# Side-chain edits in a minibinder against a Pseudovibrio Hpt domain

An arginine, with its long aliphatic stem and positively charged tip, stands among leucines and alanines on the largely helical site considered here. The target is an Hpt domain protein from Pseudovibrio, and the binder is a 64-residue miniprotein with two helices. Every structure, and every gain, loss or tie described below, is a computational estimate, not a measurement.

Target sequence: MQAQELRRTMASSTGSDKSSQEHIRVPNDLSKKVRKMSTIEAAKFDPVKAAEEAIEKLSDKFESWMGSEVDCLKEANQAAQDADFTEETYDSLFRCAHDIKGQAETLGFPLVGRVANNLTLLLVAAKAQETYPKELIAQHVSAINAMISEDARDDTNKLGVALVSRLEEASKPLTQLIDS

Starting binder: HHHHHHHRRMNRLIRILRQVILNIARQAARSIGDPAEREVQIEELEELAIEAEALAEEEARNRQ

Here is the predicted structure of the unmutated complex.
Amino acid sequence: MQAQELRRTMASSTGSDKSSQEHIRVPNDLSKKVRKMSTIEAAKFDPVKAAEEAIEKLSDKFESWMGSEVDCLKEANQAAQDADFTEETYDSLFRCAHDIKGQAETLGFPLVGRVANNLTLLLVAAKAQETYPKELIAQHVSAINAMISEDARDDTNKLGVALVSRLEEASKPLTQLIDS
Amino acid sequence: HHHHHHHRRMNRLIRILRQVILNIARQAARSIGDPAEREVQIEELEELAIEAEALAEEEARNRQ
């Protein structure tokens, strides 16, 4: 099973309603037996609570995973900036951005996913025109990092939405040239 | 409880947003042909970016 789906559910839910359709315990409701057999102790060993705690621990691991992906992005950006976007450093940076684009929504950060998507489009356009907007590229990387730090996940964070929109606006002069 | 580090550091999103807005404005200003006009516009844009950062700091303080 994909741990990503469990984490998305936890990341996008409030309280204990994550994965509500499954409750993420064995379908045969062991809790009914627990209520009978050792209900005495079952208040202390709640299978539903144990499952929720395991899901929470998986969610913590996925947030750490997002941080690692962002660290790789930052390193690849620094290398590309330092080397003036050679083919090798461009490829490394693009892969990091593409990996984040593919994972961010599942890991609970849809706004990061939008920034990473726009960054991949910007990188394609820049390579095609052999003109790299270094500051704008760095601003995308900084935005992704800041969204993780500030826990800016989705459309409920209006500042995060504004930032994504402005990054997309700033990129349009380059990215719209490849749409034709 | 308090979000001291969050608000005291200034929200990182606000700083980056200012930088991106400045980037957009500099792109537009670079199409100005007169160098003196171009420099004036860039200076005014820098002042607006500073003002926006100051307002964001005040907003963070007021939300405490």
């Amino acid at each position: 099973m994909q741990a990503q789906e469990l984490r998305r559910t936890m990341a996008s839910s409030t309280g204990s309603d994550k994965s509500s359709q499954e409750h993420i315990r064995v379908p045969n409701d062991l809790s009914k037996k627990v209520r009978k057999m050792s209900t005495i102790e079952a208040a202390k060993f709640d299978p539903v609570k144990a499952a929720e705690e395991a899901i929470e621990k998986l969610s913590d691991k996925f947030e750490s995973w997002m941080g690692s992906e962002v660290d790789c992005l930052k390193e690849a950006n620094q290398a590309a900036q330092d080397a003036d976007f050679t083919e090798e450093t461009y490829d490394s940076l693009f892969r990091c951005a593409h990996d984040i684009k593919g994972q961010a929504e599942t890991l609970g950060f849809p706004l990061v996913g939008r920034v990473a998507n726009n960054l991949t489009l910007l990188l394609v356009a820049a390579k095609a025109q052999e003109t790299y907007p270094k500051e704008l590229i760095a601003q995308h990387v900084s935005a992704i990092n800041a969204m993780i730090s500030e826990d800016a996940r989705d459309d409920t964070n209006k500042l995060g939405v504004a930032l994504v929109s402005r990054l997309e606006e700033a990129s349009k002069p380059l990215t719209q040239l490849i749409d034709s | 409880h308090h979000h001291h580090h969050h608000h005291r550091r200034m929200n990182r999103l606000i700083r980056i947003l200012r930088q991106v807005i400045l980037n957009i404005a500099r792109q537009a200003a670079r199409s100005i042909g007169d160098p003196a006009e171009r420099e004036v516009q860039i200076e005014e844009l820098e002042e607006l970016a500073i003002e926006a950062e100051a307002l964001a700091e005040e907003e963070a303080r007021n939300r405490q």

In the starting model, binder L13, I16, L17, V20 and I24 line the first helix and face a surface that includes target L159, L163 and the arginine, R166. Each mutant carries one binder edit and is compared with the template, meaning the best design up to that point.

## 1. L17V

With L17V, binding is expected to fall far below that of the template. Binder L17, in the first helix, rests against target A162, L163 and R166, whereas the valine mutant cannot be placed on the target reliably. Valine is shorter and branches next to the backbone, so it may fail to fill the space that leucine reaches.

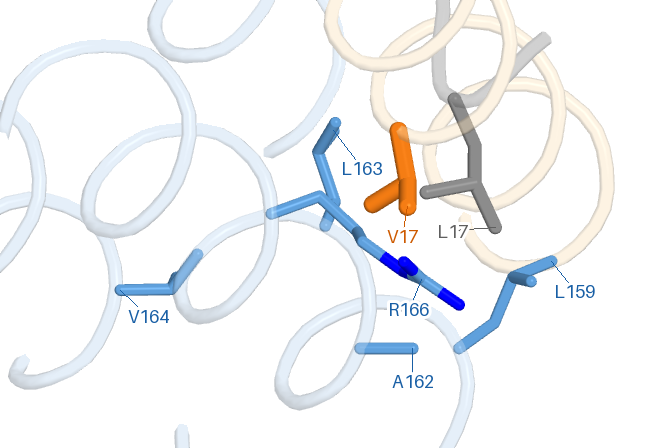
L17V laid onto the template pose near target A162, L163 and R166, with the old side chain in gray, the new one in orange and target residues in blue. Only one of the repeated predictions is pictured each time, with dashes for its possible hydrogen bonds; the text counts only contacts that most of the models share.

## 2. I24E

The prediction makes I24E a large gain for binding. Isoleucine, further along the first helix, offers only nonpolar contact to target R166, E169 and A170. Glutamate stays against A170 and forms a salt bridge with R166. This charge pairing probably outweighs the hydrogen bonds lost from binder N23 to target Q139 and from binder Q27 to the backbone of target A170. The mutant becomes the template.

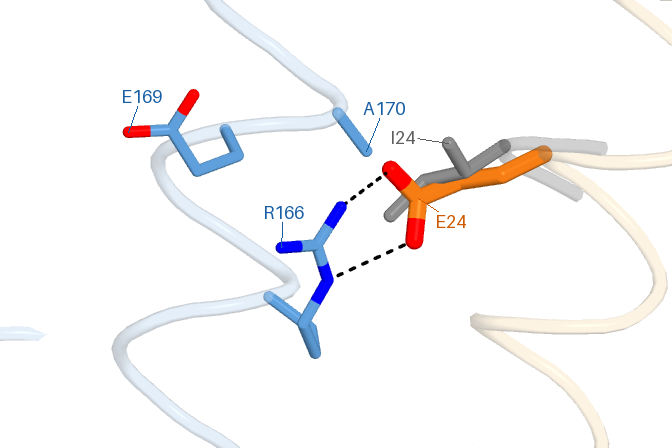
I24E beside target R166, E169 and A170.

## 3. H5R

Benchmarked against the template, H5R ranks about equally for predicted binding. Neither histidine nor arginine makes lasting contact with the target from this N-terminal loop position. A hydrogen bond appears between binder N23 and target E135 without evident benefit, and the edit is not kept.

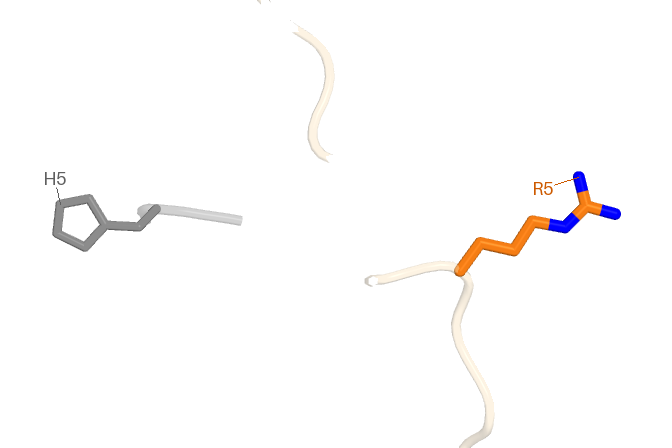
H5R, with the old binder laid onto the new pose and no target residue close enough to draw.

## 4. L17I

With the template as the baseline, L17I sharply lowers predicted affinity. Leucine's fit against target A162, L163 and R166 gives way to a complex with no dependable arrangement. The two residues are isomers, which points to shape as the cause: like valine, isoleucine branches at the β-carbon. L17 stays.

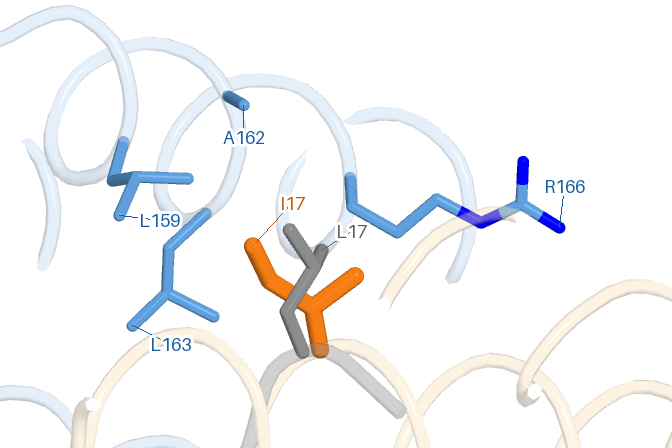
L17I beside target L159, A162, L163 and R166.

## 5. L17M

On this prediction, L17M would make binding much weaker. Methionine meets the same target residues as leucine, A162, L163 and R166, but the binder shifts. Although binder E24 adds close contact with target R166, the second helix loses its contacts from L48 to target R166 and from L55 to target K158 and L159. A flexible, unbranched chain apparently cannot seat the binder as leucine does, and the template stands.

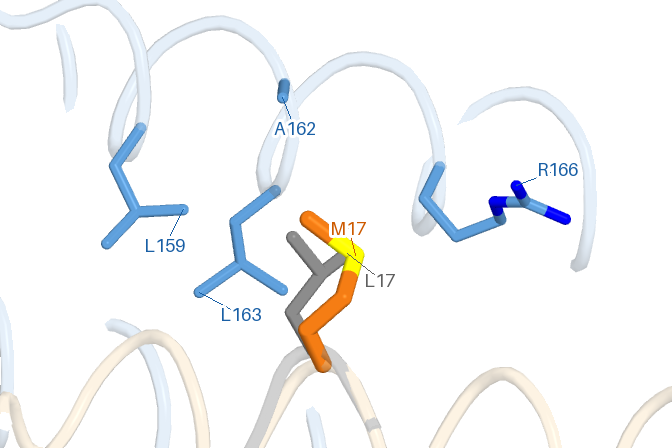
L17M beside target L159, A162, L163 and R166.

## 6. A56M

As a result of A56M, much of the predicted affinity is lost. Binder A56, in the second helix, sits against target L159, yet the larger methionine only grazes it. The binder moves, and a new contact between binder L13 and target L163 does not compensate. There may be room here for little more than a methyl group, and alanine is retained.

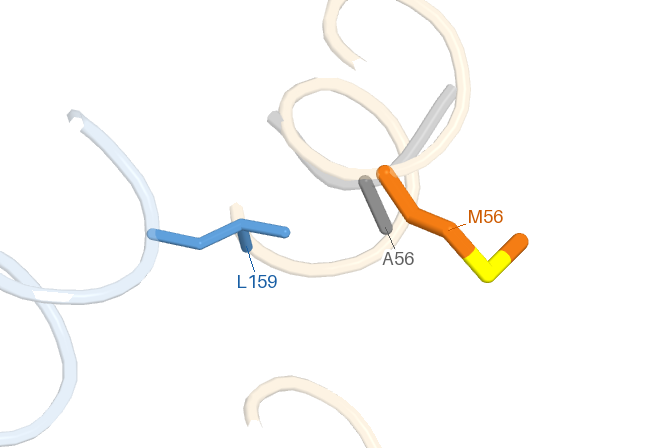
A56M near target L159, with the old binder laid onto the new pose.

## 7. L48W

Once L48W is introduced, binding is expected to decrease greatly. Binder L48 leans on target R166 from the second helix, while tryptophan makes no sustained contact with the target. Aromatic rings can stack on arginine, but this bulky one seems unable to take leucine's place. The edit is dropped.

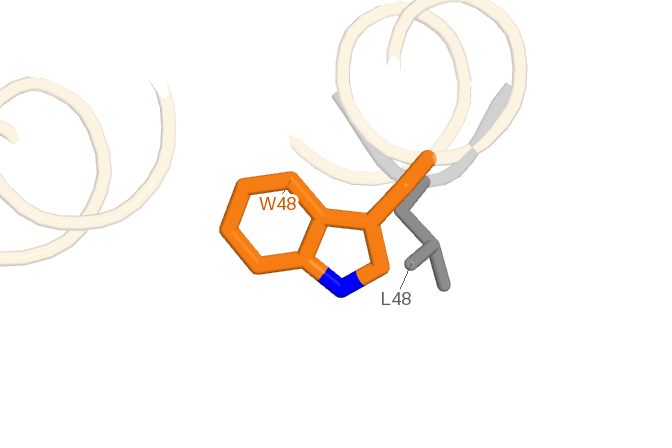
L48W, with the old binder laid onto the new pose and no target residue within drawing distance.

## 8. E24V

In the model, E24V is a heavy loss for binding. Binder E24 pairs with target R166 and touches target A170, whereas the valine mutant has no trustworthy placement. Valine lacks the charge for a salt bridge and is shorter than the original isoleucine, so it probably replaces neither kind of interaction. E24 remains.

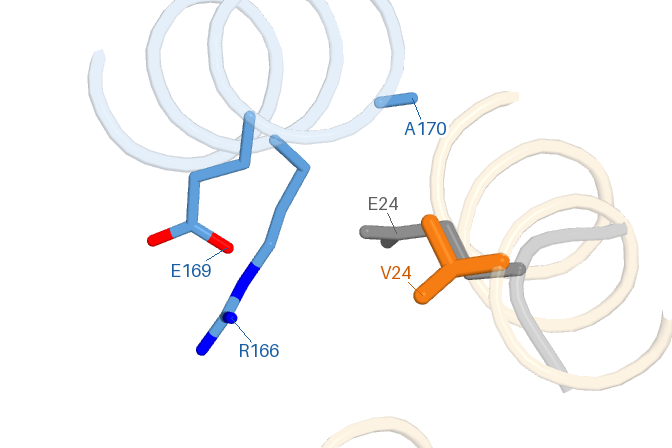
E24V beside target R166, E169 and A170.

## 9. N23Y

Set against the template, N23Y ranks higher for predicted binding. Binder N23, in the first helix, touches only target E135. Tyrosine keeps that contact and, as the binder repositions, also reaches target L136 and A170. Its broad ring likely covers nonpolar surface that the small amide leaves exposed. This mutant, which also carries I24E, becomes the template.

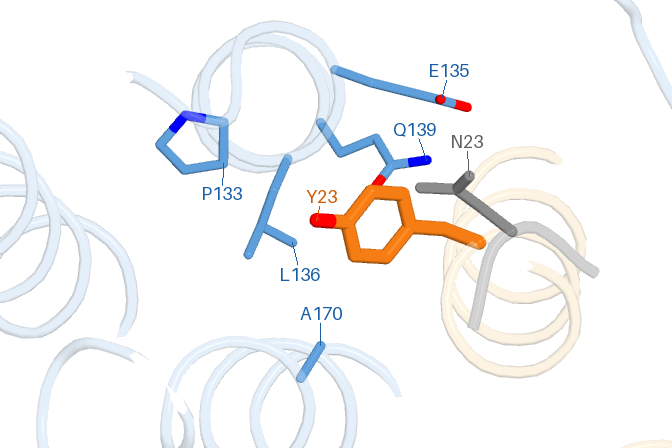
N23Y near target E135, L136 and A170, with the old binder laid onto the new pose.

## 10. L17I

Relative to the updated template, L17I lowers computed affinity by a wide margin. This time the complex can be modelled, but isoleucine touches only target L163, giving up leucine's contacts with A162 and R166. The binder shifts so that its I21 meets target R166, while its L48 and L55 leave the target. The result again suggests that leucine's shape positions both helices, and L17 is kept.

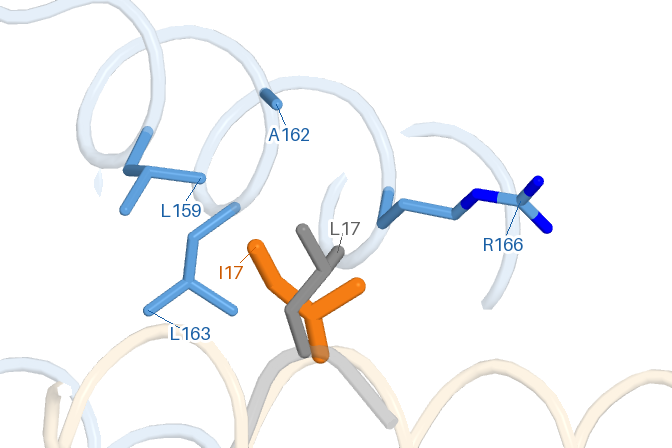
L17I in the Y23 background, beside target L159, A162, L163 and R166.

## 11. E24Q

According to the prediction, E24Q would weaken binding substantially. Glutamine still touches target A170 and lies against target R166, but a hydrogen bond replaces the salt bridge. The binder moves, bringing its I21 onto target R166 and taking its L48 and L55 off the target. Because glutamine nearly matches glutamate in size, the negative charge is the likely difference. The template is unchanged.

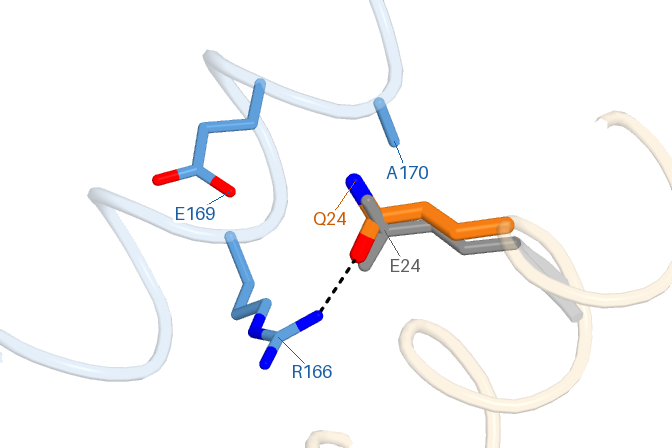
E24Q beside target R166, E169 and A170.

## 12. A52L

Through A52L, some predicted affinity is lost. Binder A52, in the second helix, only brushes target L159, and leucine does no more. The binder shifts, parting its L55 from target K158 and its A56 from target L159. The added bulk seems to displace neighboring contacts without supplying its own, so alanine stays.

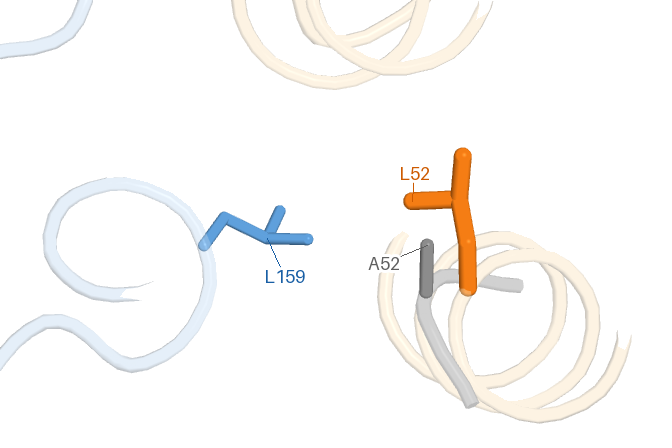
A52L near target L159.

## 13. L48D

For the L48D mutant, binding is expected to drop steeply. Aspartate preserves leucine's contact with target R166 and adds a salt bridge. The binder nevertheless shifts: its L13 meets target L163 and its I21 meets target R166, but its A56 leaves target L159. With binder E24 available to pair with the arginine, a second acid may not repay the cost of shedding water and replacing a nonpolar side chain. L48 is retained.

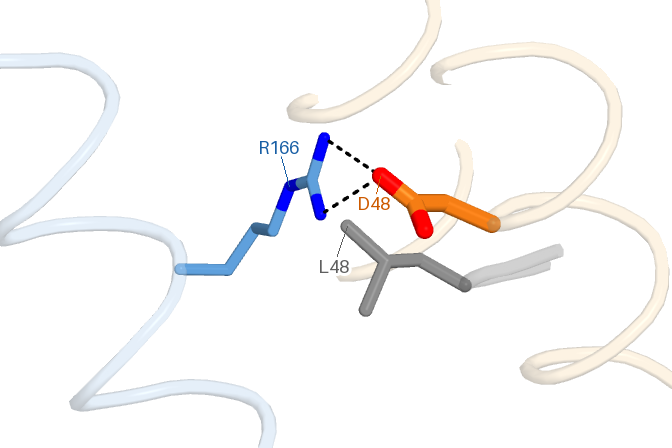
L48D beside target R166.

## 14. H5R

In the model, H5R on the current template makes essentially no difference to binding. Both side chains again lack a persistent target contact, consistent with a loop position outside the interface. The edit is not adopted.

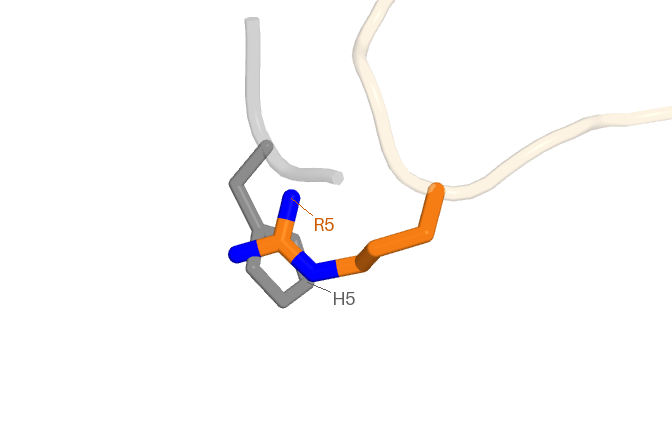
H5R in the Y23 background, with the old binder laid onto the new pose and no target residue near enough to show.

## 15. R9G

Compared with the template, R9G ranks about level for predicted binding. Binder R9 lies in the loop before the first helix, and neither it nor glycine engages the target consistently. The binder moves, but removing this side chain appears to cost little. The template stays as it is.

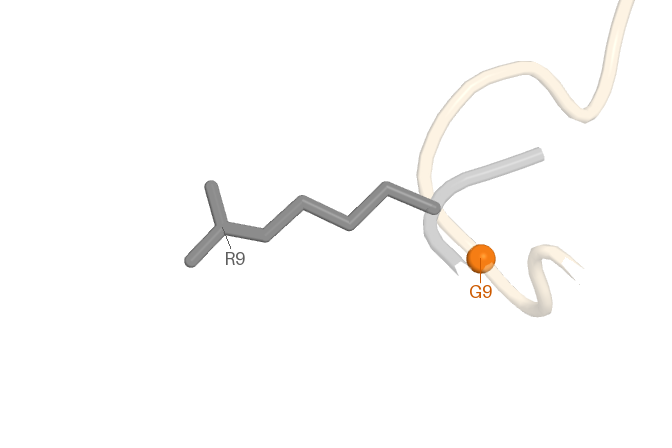
R9G, with the old binder laid onto the new pose and no target residue close enough to draw.

## 16. E59M

Taking the template as the reference, E59M keeps predicted affinity near baseline. Glutamate and methionine both lie against target L159 from the second helix, although the binder's placement changes. The aliphatic portion that they share may be all this contact needs. The edit is not carried forward.

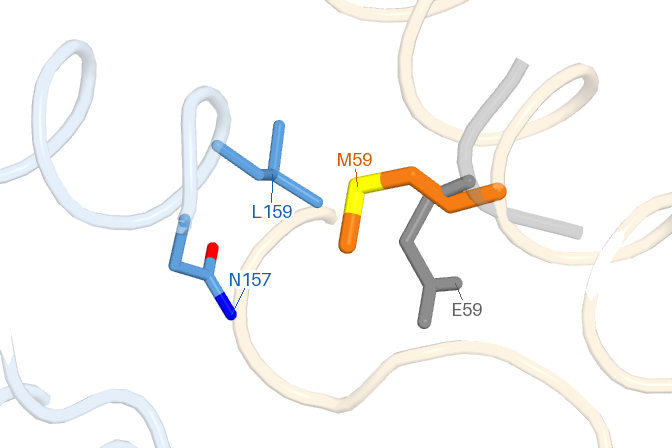
E59M near target N157 and L159.

## The best design and what the target favors

The best design is N23Y+I24E. It is predicted to bind far better than the starting design, and its interface is modelled with confidence.

Final binder: HHHHHHHRRMNRLIRILRQVILYEARQAARSIGDPAEREVQIEELEELAIEAEALAEEEARNRQ

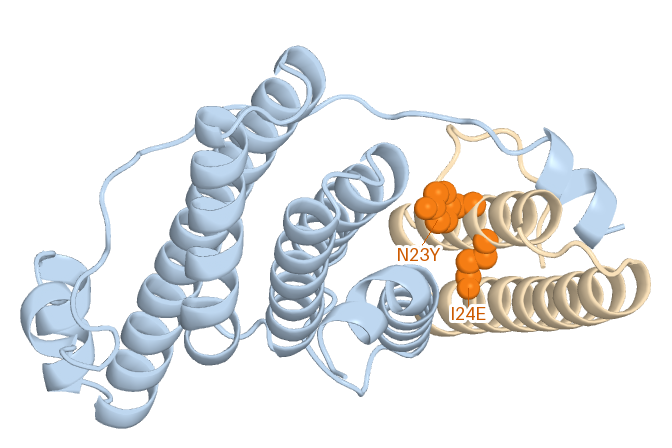
The whole final complex, with the target in pale blue, the binder in pale orange and the side chains changed by N23Y+I24E as orange spheres.

The predictions favor a binder that meets target R166 with both charge and nonpolar contact: glutamate at binder position 24 for the salt bridge, and leucines at 17 and 48 alongside. Leucine at 17, which also covers target A162 and L163, outperforms valine, isoleucine and methionine. Tyrosine is preferred to asparagine at 23, where it spans target E135, L136 and A170. Near target L159, small alanines suit binder positions 52 and 56.

Binder L13, I16, V20 and L55 extend the nonpolar face, R12 hydrogen-bonds to target S149, and R26 and R63 pair with target E135 and E150, although no mutant tests these positions. The edits at binder positions 5, 9 and 59 have little predicted effect. The changes that the predictions argue against are replacing L17, removing the charge at 24, placing tryptophan or aspartate at 48, and adding bulk at 52 or 56.